The target is the thiamine biosynthesis protein ThiS from Clostridia.

Target sequence: MKVIIHQAGRRELEVPGGKKLADIARELNINLEAHLVVRGGSILTRDAFIEDEDVIEIFPAISGG

Starting minibinder sequence: NNFSDAELKRRTDEVVAEVAADVKRRLKRAGKLSPKKAEIVDRLFAKSAKRIVKKAKKRKGMSLDEIVELVRTRHRAHADEVVEMLQ

Folding the sequences together gives this model.
């Protein structure tokens, strides 16, 4: 699955899907309380199941916090 | 803390909406605003406010006005980054 990360410029990663967003975030060392995750226009929660064909975008919340 | 959760939420929601509107206006002037981007701004700022308020409520001695101003200051500082991310 593709992960697009918006932090100090845009970058893309390919990671295995077939797991919950919480597991993907842990593998990428991303704090879900400090980010907003979007799939196709839907806001995702930590329990969302992510398939291998999914594209998710990750936006940082308040960076100075 | 000498204030109600309801009043804190009301005051912080007002500030968040004010800064979110400014970000949307800036994106619109750049020709970059869409319904999807507007929703992202609203949800990102709401999440940010929740984080700031949660941490601020753990501090002793913060007044309602101080927490509201912290939310305003942090959101104004973040606004430039959000405009950049969504252009």

Every structure and binding outcome described here comes from computational prediction, not from measurement.

What happens when binder histidine 78, in helix 3, changes to lysine? Predicted binding is greatly reduced, so the starting design remains the baseline. His78 rests against target Ile62, whereas the lysine variant has no reliably modelled position on the target. A flexible, charged chain may be a poor replacement for a compact ring beside this nonpolar residue.

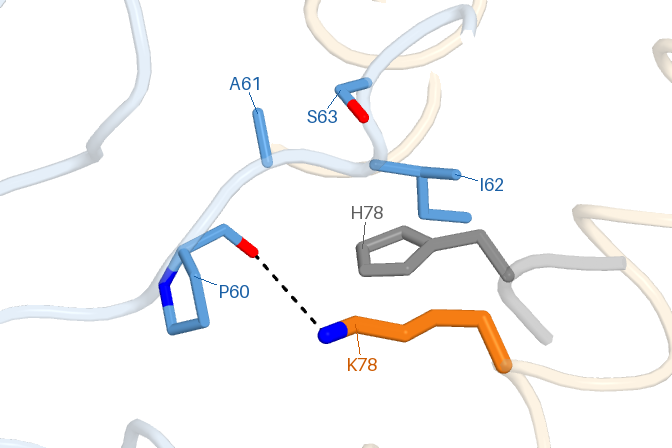
Binder histidine 78 (gray) to lysine (orange), with target Pro60, Ala61, Ile62 and Ser63 in blue. In every panel, a dashed line is a polar contact in that particular model; a bond that most other predictions lack is treated as absent in the text.

How does the binder fare with leucine 86 to tyrosine, near the end of helix 3? The substitution is predicted to impair binding and is dropped. Leu86 touches target Phe59, but with tyrosine the arrangement of the complex becomes uncertain. The larger, more rigid side chain may not fit there.

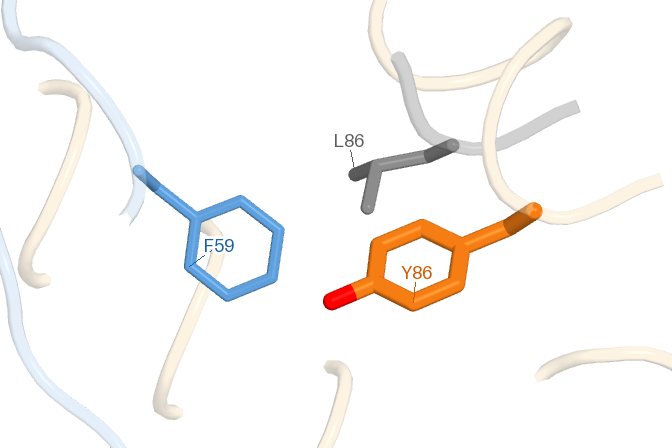
Binder leucine 86 to tyrosine, with target Phe59.

What about binder lysine 47 to tryptophan, in helix 2? It is predicted to diminish binding sharply, and the baseline stands. Lys47 hydrogen-bonds to the backbone of target Leu32 and His35 and lies against Glu33 and His35. The variant cannot be placed with confidence, plausibly because a bulky indole cannot reproduce the bonds made by lysine's amino group.

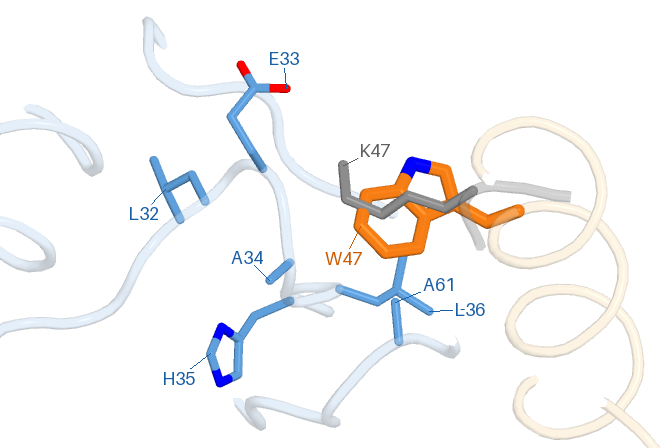
Binder lysine 47 to tryptophan, with target Leu32 through Leu36 and Ala61.

What follows from changing binder lysine 36, in helix 2, to phenylalanine? Predicted binding is greatly improved, and this variant becomes the baseline. Lysine touches only target Gly41, while phenylalanine also reaches Val38, Ser42 and Ile43 in the flanking strands. The ring probably covers a nonpolar patch that the charged lysine leaves exposed.

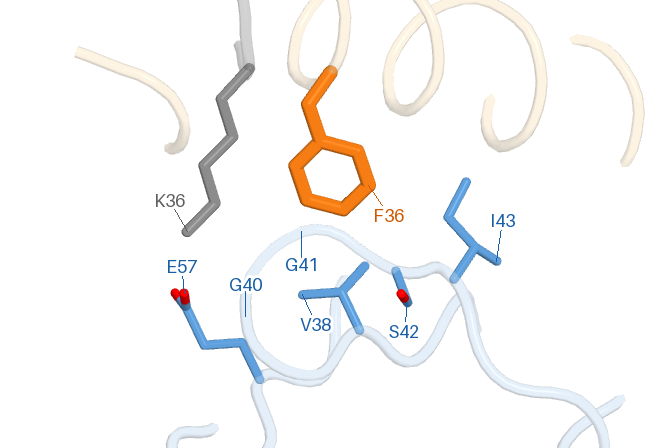
Binder lysine 36 to phenylalanine, with target Val38, Gly41, Ser42 and Ile43.

With Phe36 in place, what does binder arginine 51 to leucine do? This helix 2 substitution is predicted to boost binding and is carried forward. Arg51 contacts target Ala34, whereas leucine sits among Glu33, Ala34 and Ile62, where a nonpolar side chain seems a closer match. Nearby, binder Ser48 shifts its packing and backbone hydrogen bond from target Ile62 to Ala61. Binder His78 gains contact with target Pro60, and binder Ile52 loses target Ile62.

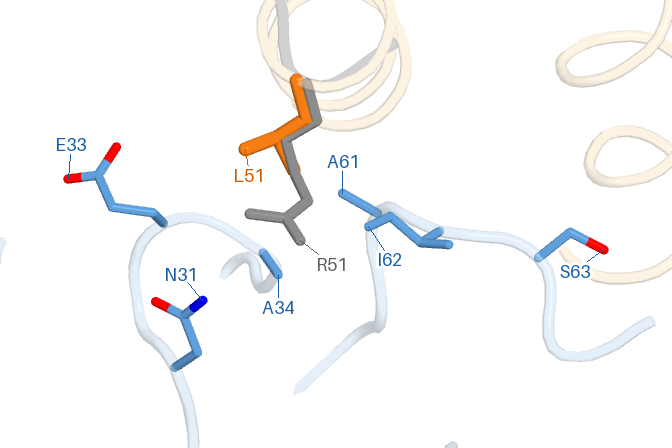
Binder arginine 51 to leucine, with target Glu33, Ala34 and Ile62.

How does binder methionine 85 to glutamine, in helix 3, compare? Predicted binding is essentially unchanged, so methionine stays. Glutamine keeps the contacts with target His6 and Phe59 but loses target Pro60, as does binder His78. Its similar length may preserve enough of the fit despite its polar tip.

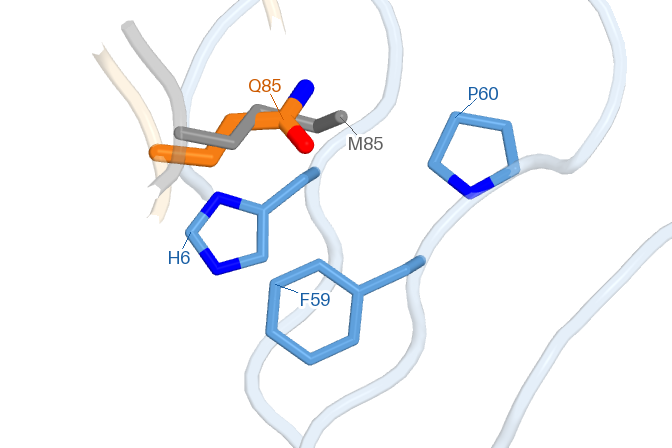
Binder methionine 85 to glutamine, with target His6, Phe59 and Pro60.

What is the effect of binder phenylalanine 36 to tryptophan? Predicted binding is strongly reduced, and Phe36 is retained. Tryptophan gives up target Val38, Ser42 and Ile43, keeping only Gly41, and a new contact between binder Ile40 and target Phe59 does not compensate. The double ring appears too large to settle into this patch.

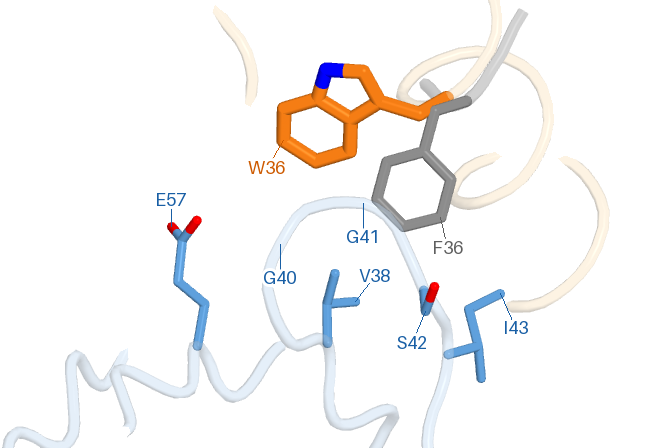
Binder phenylalanine 36 to tryptophan, with target Val38, Gly41, Ser42 and Ile43.

What if binder methionine 85 changes to leucine? The substitution is predicted to diminish binding and is set aside. Leucine still meets target His6 but no longer reaches Phe59 or Pro60. Since glutamine is tolerated here, length and an unbranched shape seem to matter more than hydrophobicity alone.

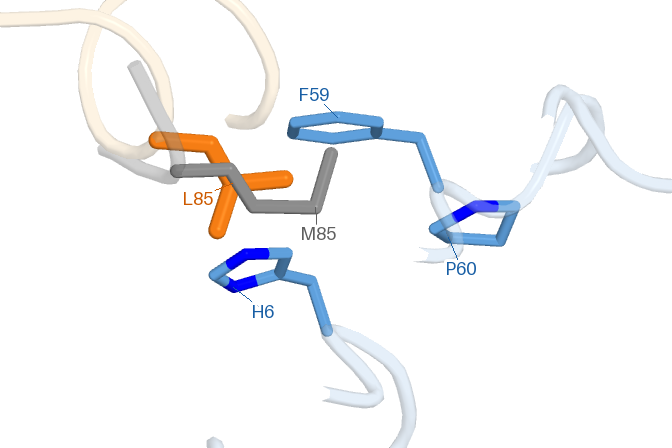
Binder methionine 85 to leucine, with target His6, Phe59 and Pro60.

How does the binder respond to histidine 78 to methionine? Predicted binding is reduced, so histidine stays. In the current baseline, His78 hydrogen-bonds to the backbone of target Pro60 and lies along Pro60 through Ser63. Methionine lacks that bond and touches only target Ala61 and Ile62. Binder Ser48 and Leu51 also lose target Ala61 and Ile62, respectively, although binder Arg74 picks up target Gly64. Together with the lysine variant, this suggests a preference for a ring that can both pack and hydrogen-bond.

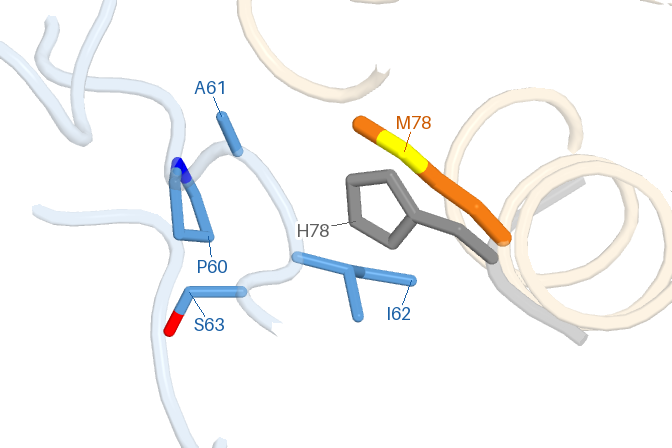
Binder histidine 78 to methionine, with target Pro60 through Ser63.

What comes of binder arginine 43 to tryptophan, in helix 2? Predicted binding is about the same, and the baseline holds. Arginine lies against target Leu36 and Ile43, tryptophan against His35 and Leu36. Meanwhile, binder Lys47 loses its hydrogen bond to target Leu32 and its packing with Ala34 and His35. The ring's contacts may roughly offset these losses.

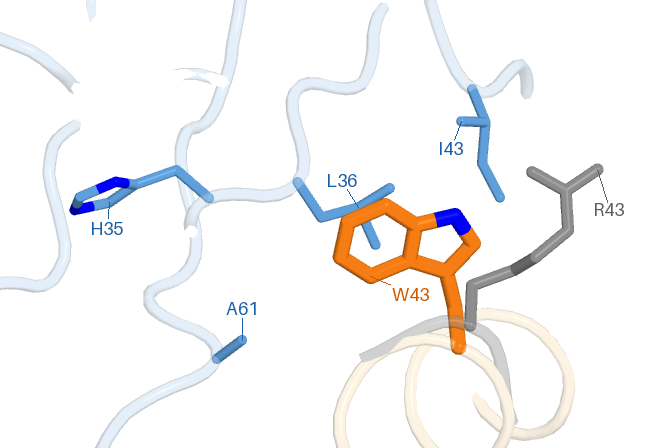
Binder arginine 43 to tryptophan, with target His35, Leu36 and Ile43.

And binder serine 48 to glycine, in the same helix? This substitution is predicted to improve binding and joins the baseline. Serine touches target Ala61 and hydrogen-bonds to its backbone, while glycine only grazes Ala61 and Ile62. However, binder Lys47 gains a hydrogen bond to the backbone of target His35, binder Ile52 regains target Ile62, and binder Lys54 forms a salt bridge with target Glu33. In exchange, binder Lys47 leaves target Ala34, and binder Glu81 loses its bond to the backbone of target Gly64. Although glycine usually destabilizes helices, removing the side chain may let its neighbours seat better.

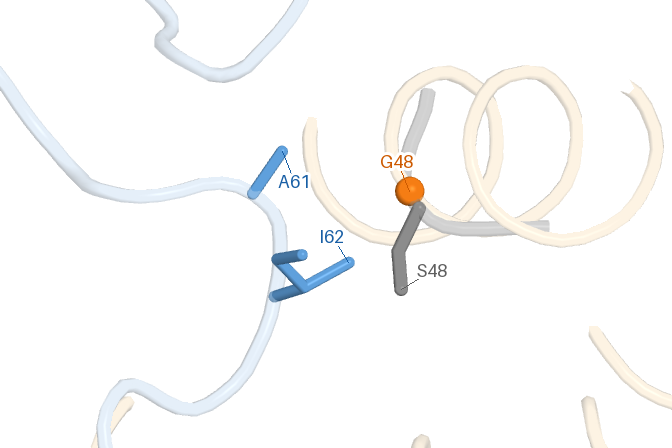
Binder serine 48 to glycine, with target Ala61 and Ile62.

Where does leucine 86 to methionine leave the binder? Predicted binding is effectively unchanged, and leucine is kept. Both side chains contact target Phe59, so this site seems to accept a medium-sized nonpolar group more readily than tyrosine.

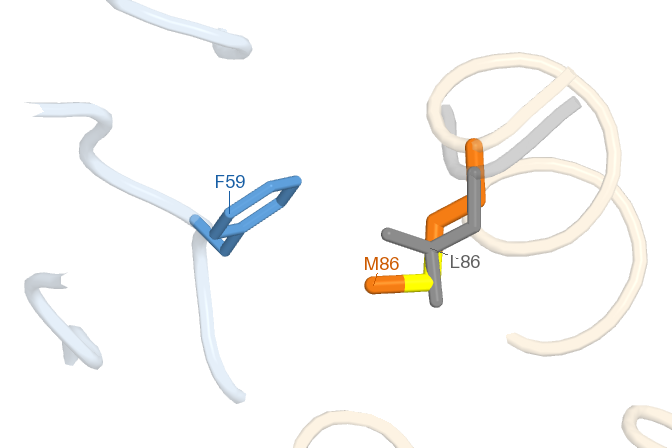
Binder leucine 86 to methionine, with target Phe59.

What does binder glutamate 81 to methionine do in helix 3? It leaves predicted binding much as before and is not adopted. Glutamate touches and hydrogen-bonds to target Ser63, whereas methionine merely brushes Pro60. Binder His78 gains a hydrogen bond to target Ser63, which may make up for the loss.

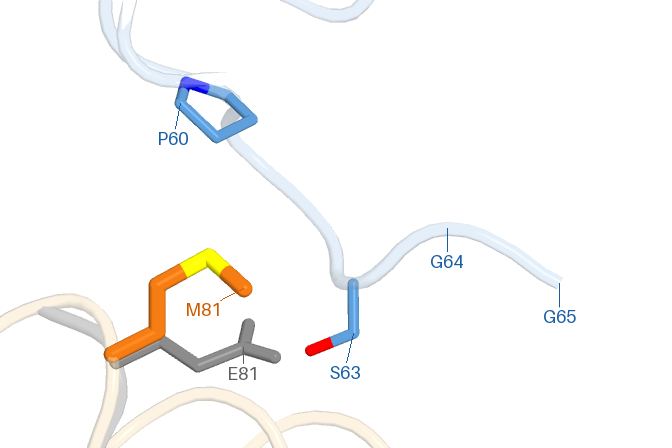
Binder glutamate 81 to methionine, with target Pro60, Ser63, Gly64 and Gly65.

How about binder glutamate 81 to serine? Predicted binding is roughly unchanged, and Glu81 remains. Serine makes no lasting contact with the target, suggesting that glutamate's hydrogen bond to target Ser63 contributes little.

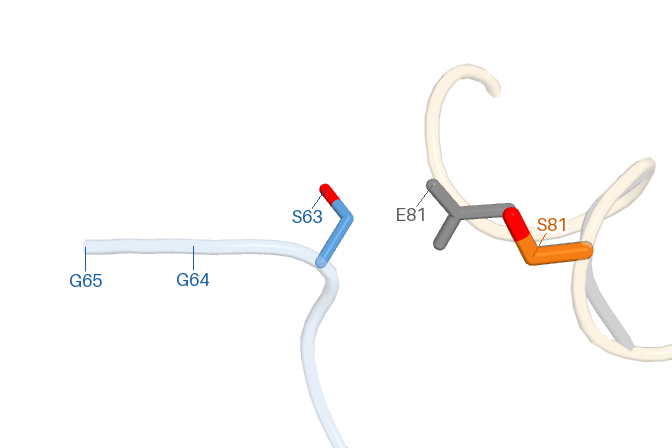
Binder glutamate 81 to serine, with target Ser63, Gly64 and Gly65.

What happens with binder arginine 74 to alanine, also in helix 3? No appreciable change in binding is predicted, so the baseline stands. Arginine only skims target Ile62 and Ser63, and alanine has no persistent contact, so there is probably little to lose.

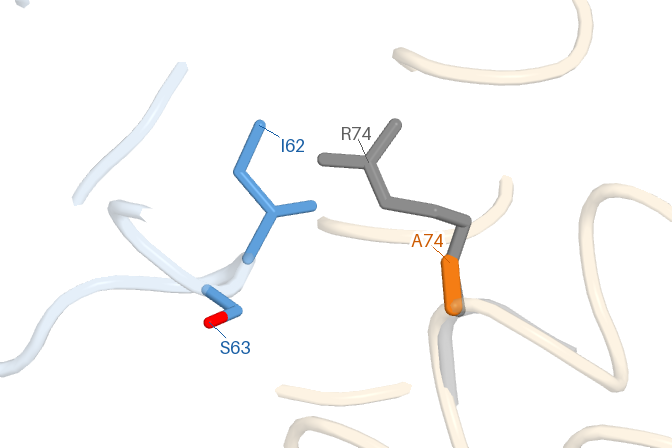
Binder arginine 74 to alanine, with target Ile62 and Ser63.

How does binder phenylalanine 36 to tyrosine turn out? It is predicted to impair binding, and phenylalanine stays. Tyrosine holds on to target Val38 and Gly41 but loses Ser42 and Ile43, while binder Ile40 gains target Phe59. The hydroxyl's added bulk or polarity may push the ring off part of the patch.

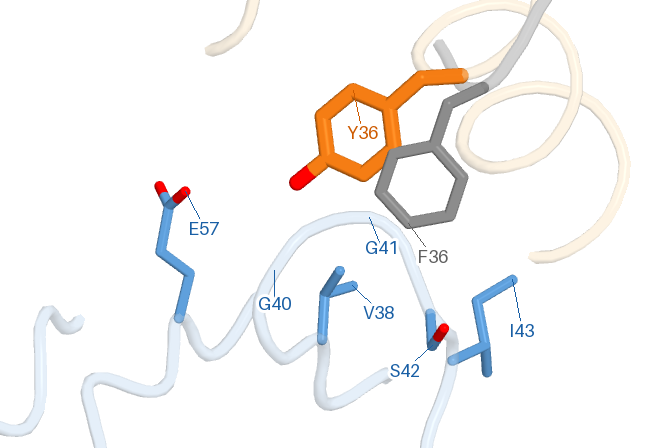
Binder phenylalanine 36 to tyrosine, with target Val38, Gly41, Ser42 and Ile43.

What results from binder lysine 54 to alanine, in helix 2? Predicted binding is practically unchanged, and lysine is retained. Alanine loses the salt bridge to target Glu33 and forms no stable contact in its place. That charge pair may be worth little because water competes for both partners.

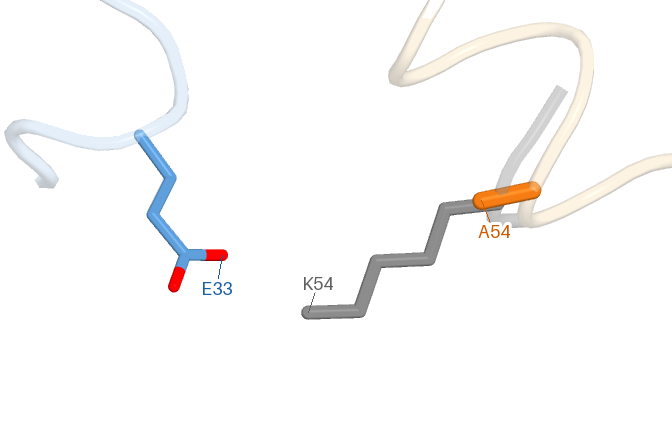
Binder lysine 54 to alanine, with target Glu33.

The best design overall combines lysine 36 to phenylalanine, arginine 51 to leucine and serine 48 to glycine. Its complex is modelled with confidence, and its predicted binding is greatly improved over the start.

Final sequence: NNFSDAELKRRTDEVVAEVAADVKRRLKRAGKLSPFKAEIVDRLFAKGAKLIVKKAKKRKGMSLDEIVELVRTRHRAHADEVVEMLQ

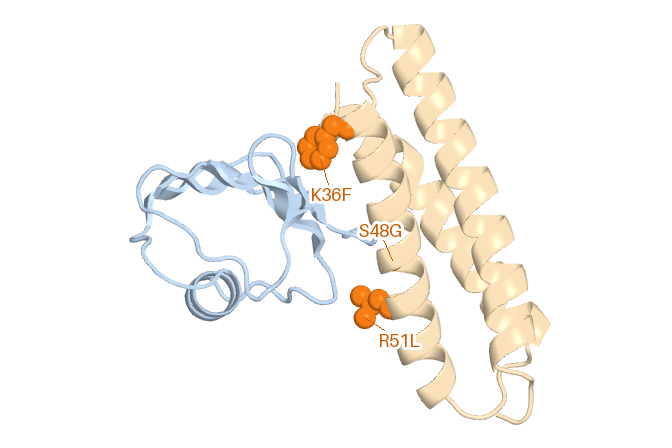
The final complex, with the target in pale blue, the binder in pale orange and the side chains that differ from the start as orange spheres.

Along binder helix 2, the predictions favor phenylalanine at 36 to cover target Val38 and Gly41 through Ile43, and lysine at 47 to hydrogen-bond to the backbone of target Leu32 and His35. They also favor glycine at 48, facing target Ala61 and Ile62, and leucine at 51, against target Glu33, Ala34 and Ile62. Binder Ile40, Leu44 and Ile52 add nonpolar contacts in the model, though no variant tests them.

Along binder helix 3, the predictions favor histidine at 78 beside target Pro60 through Ser63. They prefer a long, unbranched methionine or glutamine at binder position 85 and leucine or methionine at 86, with both positions reaching target Phe59. Binder positions 43, 54, 74 and 81 tolerate the substitutions tried.

The choices predicted to diminish binding, and so the ones to avoid in the binder, are tryptophan or tyrosine at 36, tryptophan at 47, lysine or methionine at 78, leucine at 85 and tyrosine at 86, along with the original Lys36, Ser48 and Arg51.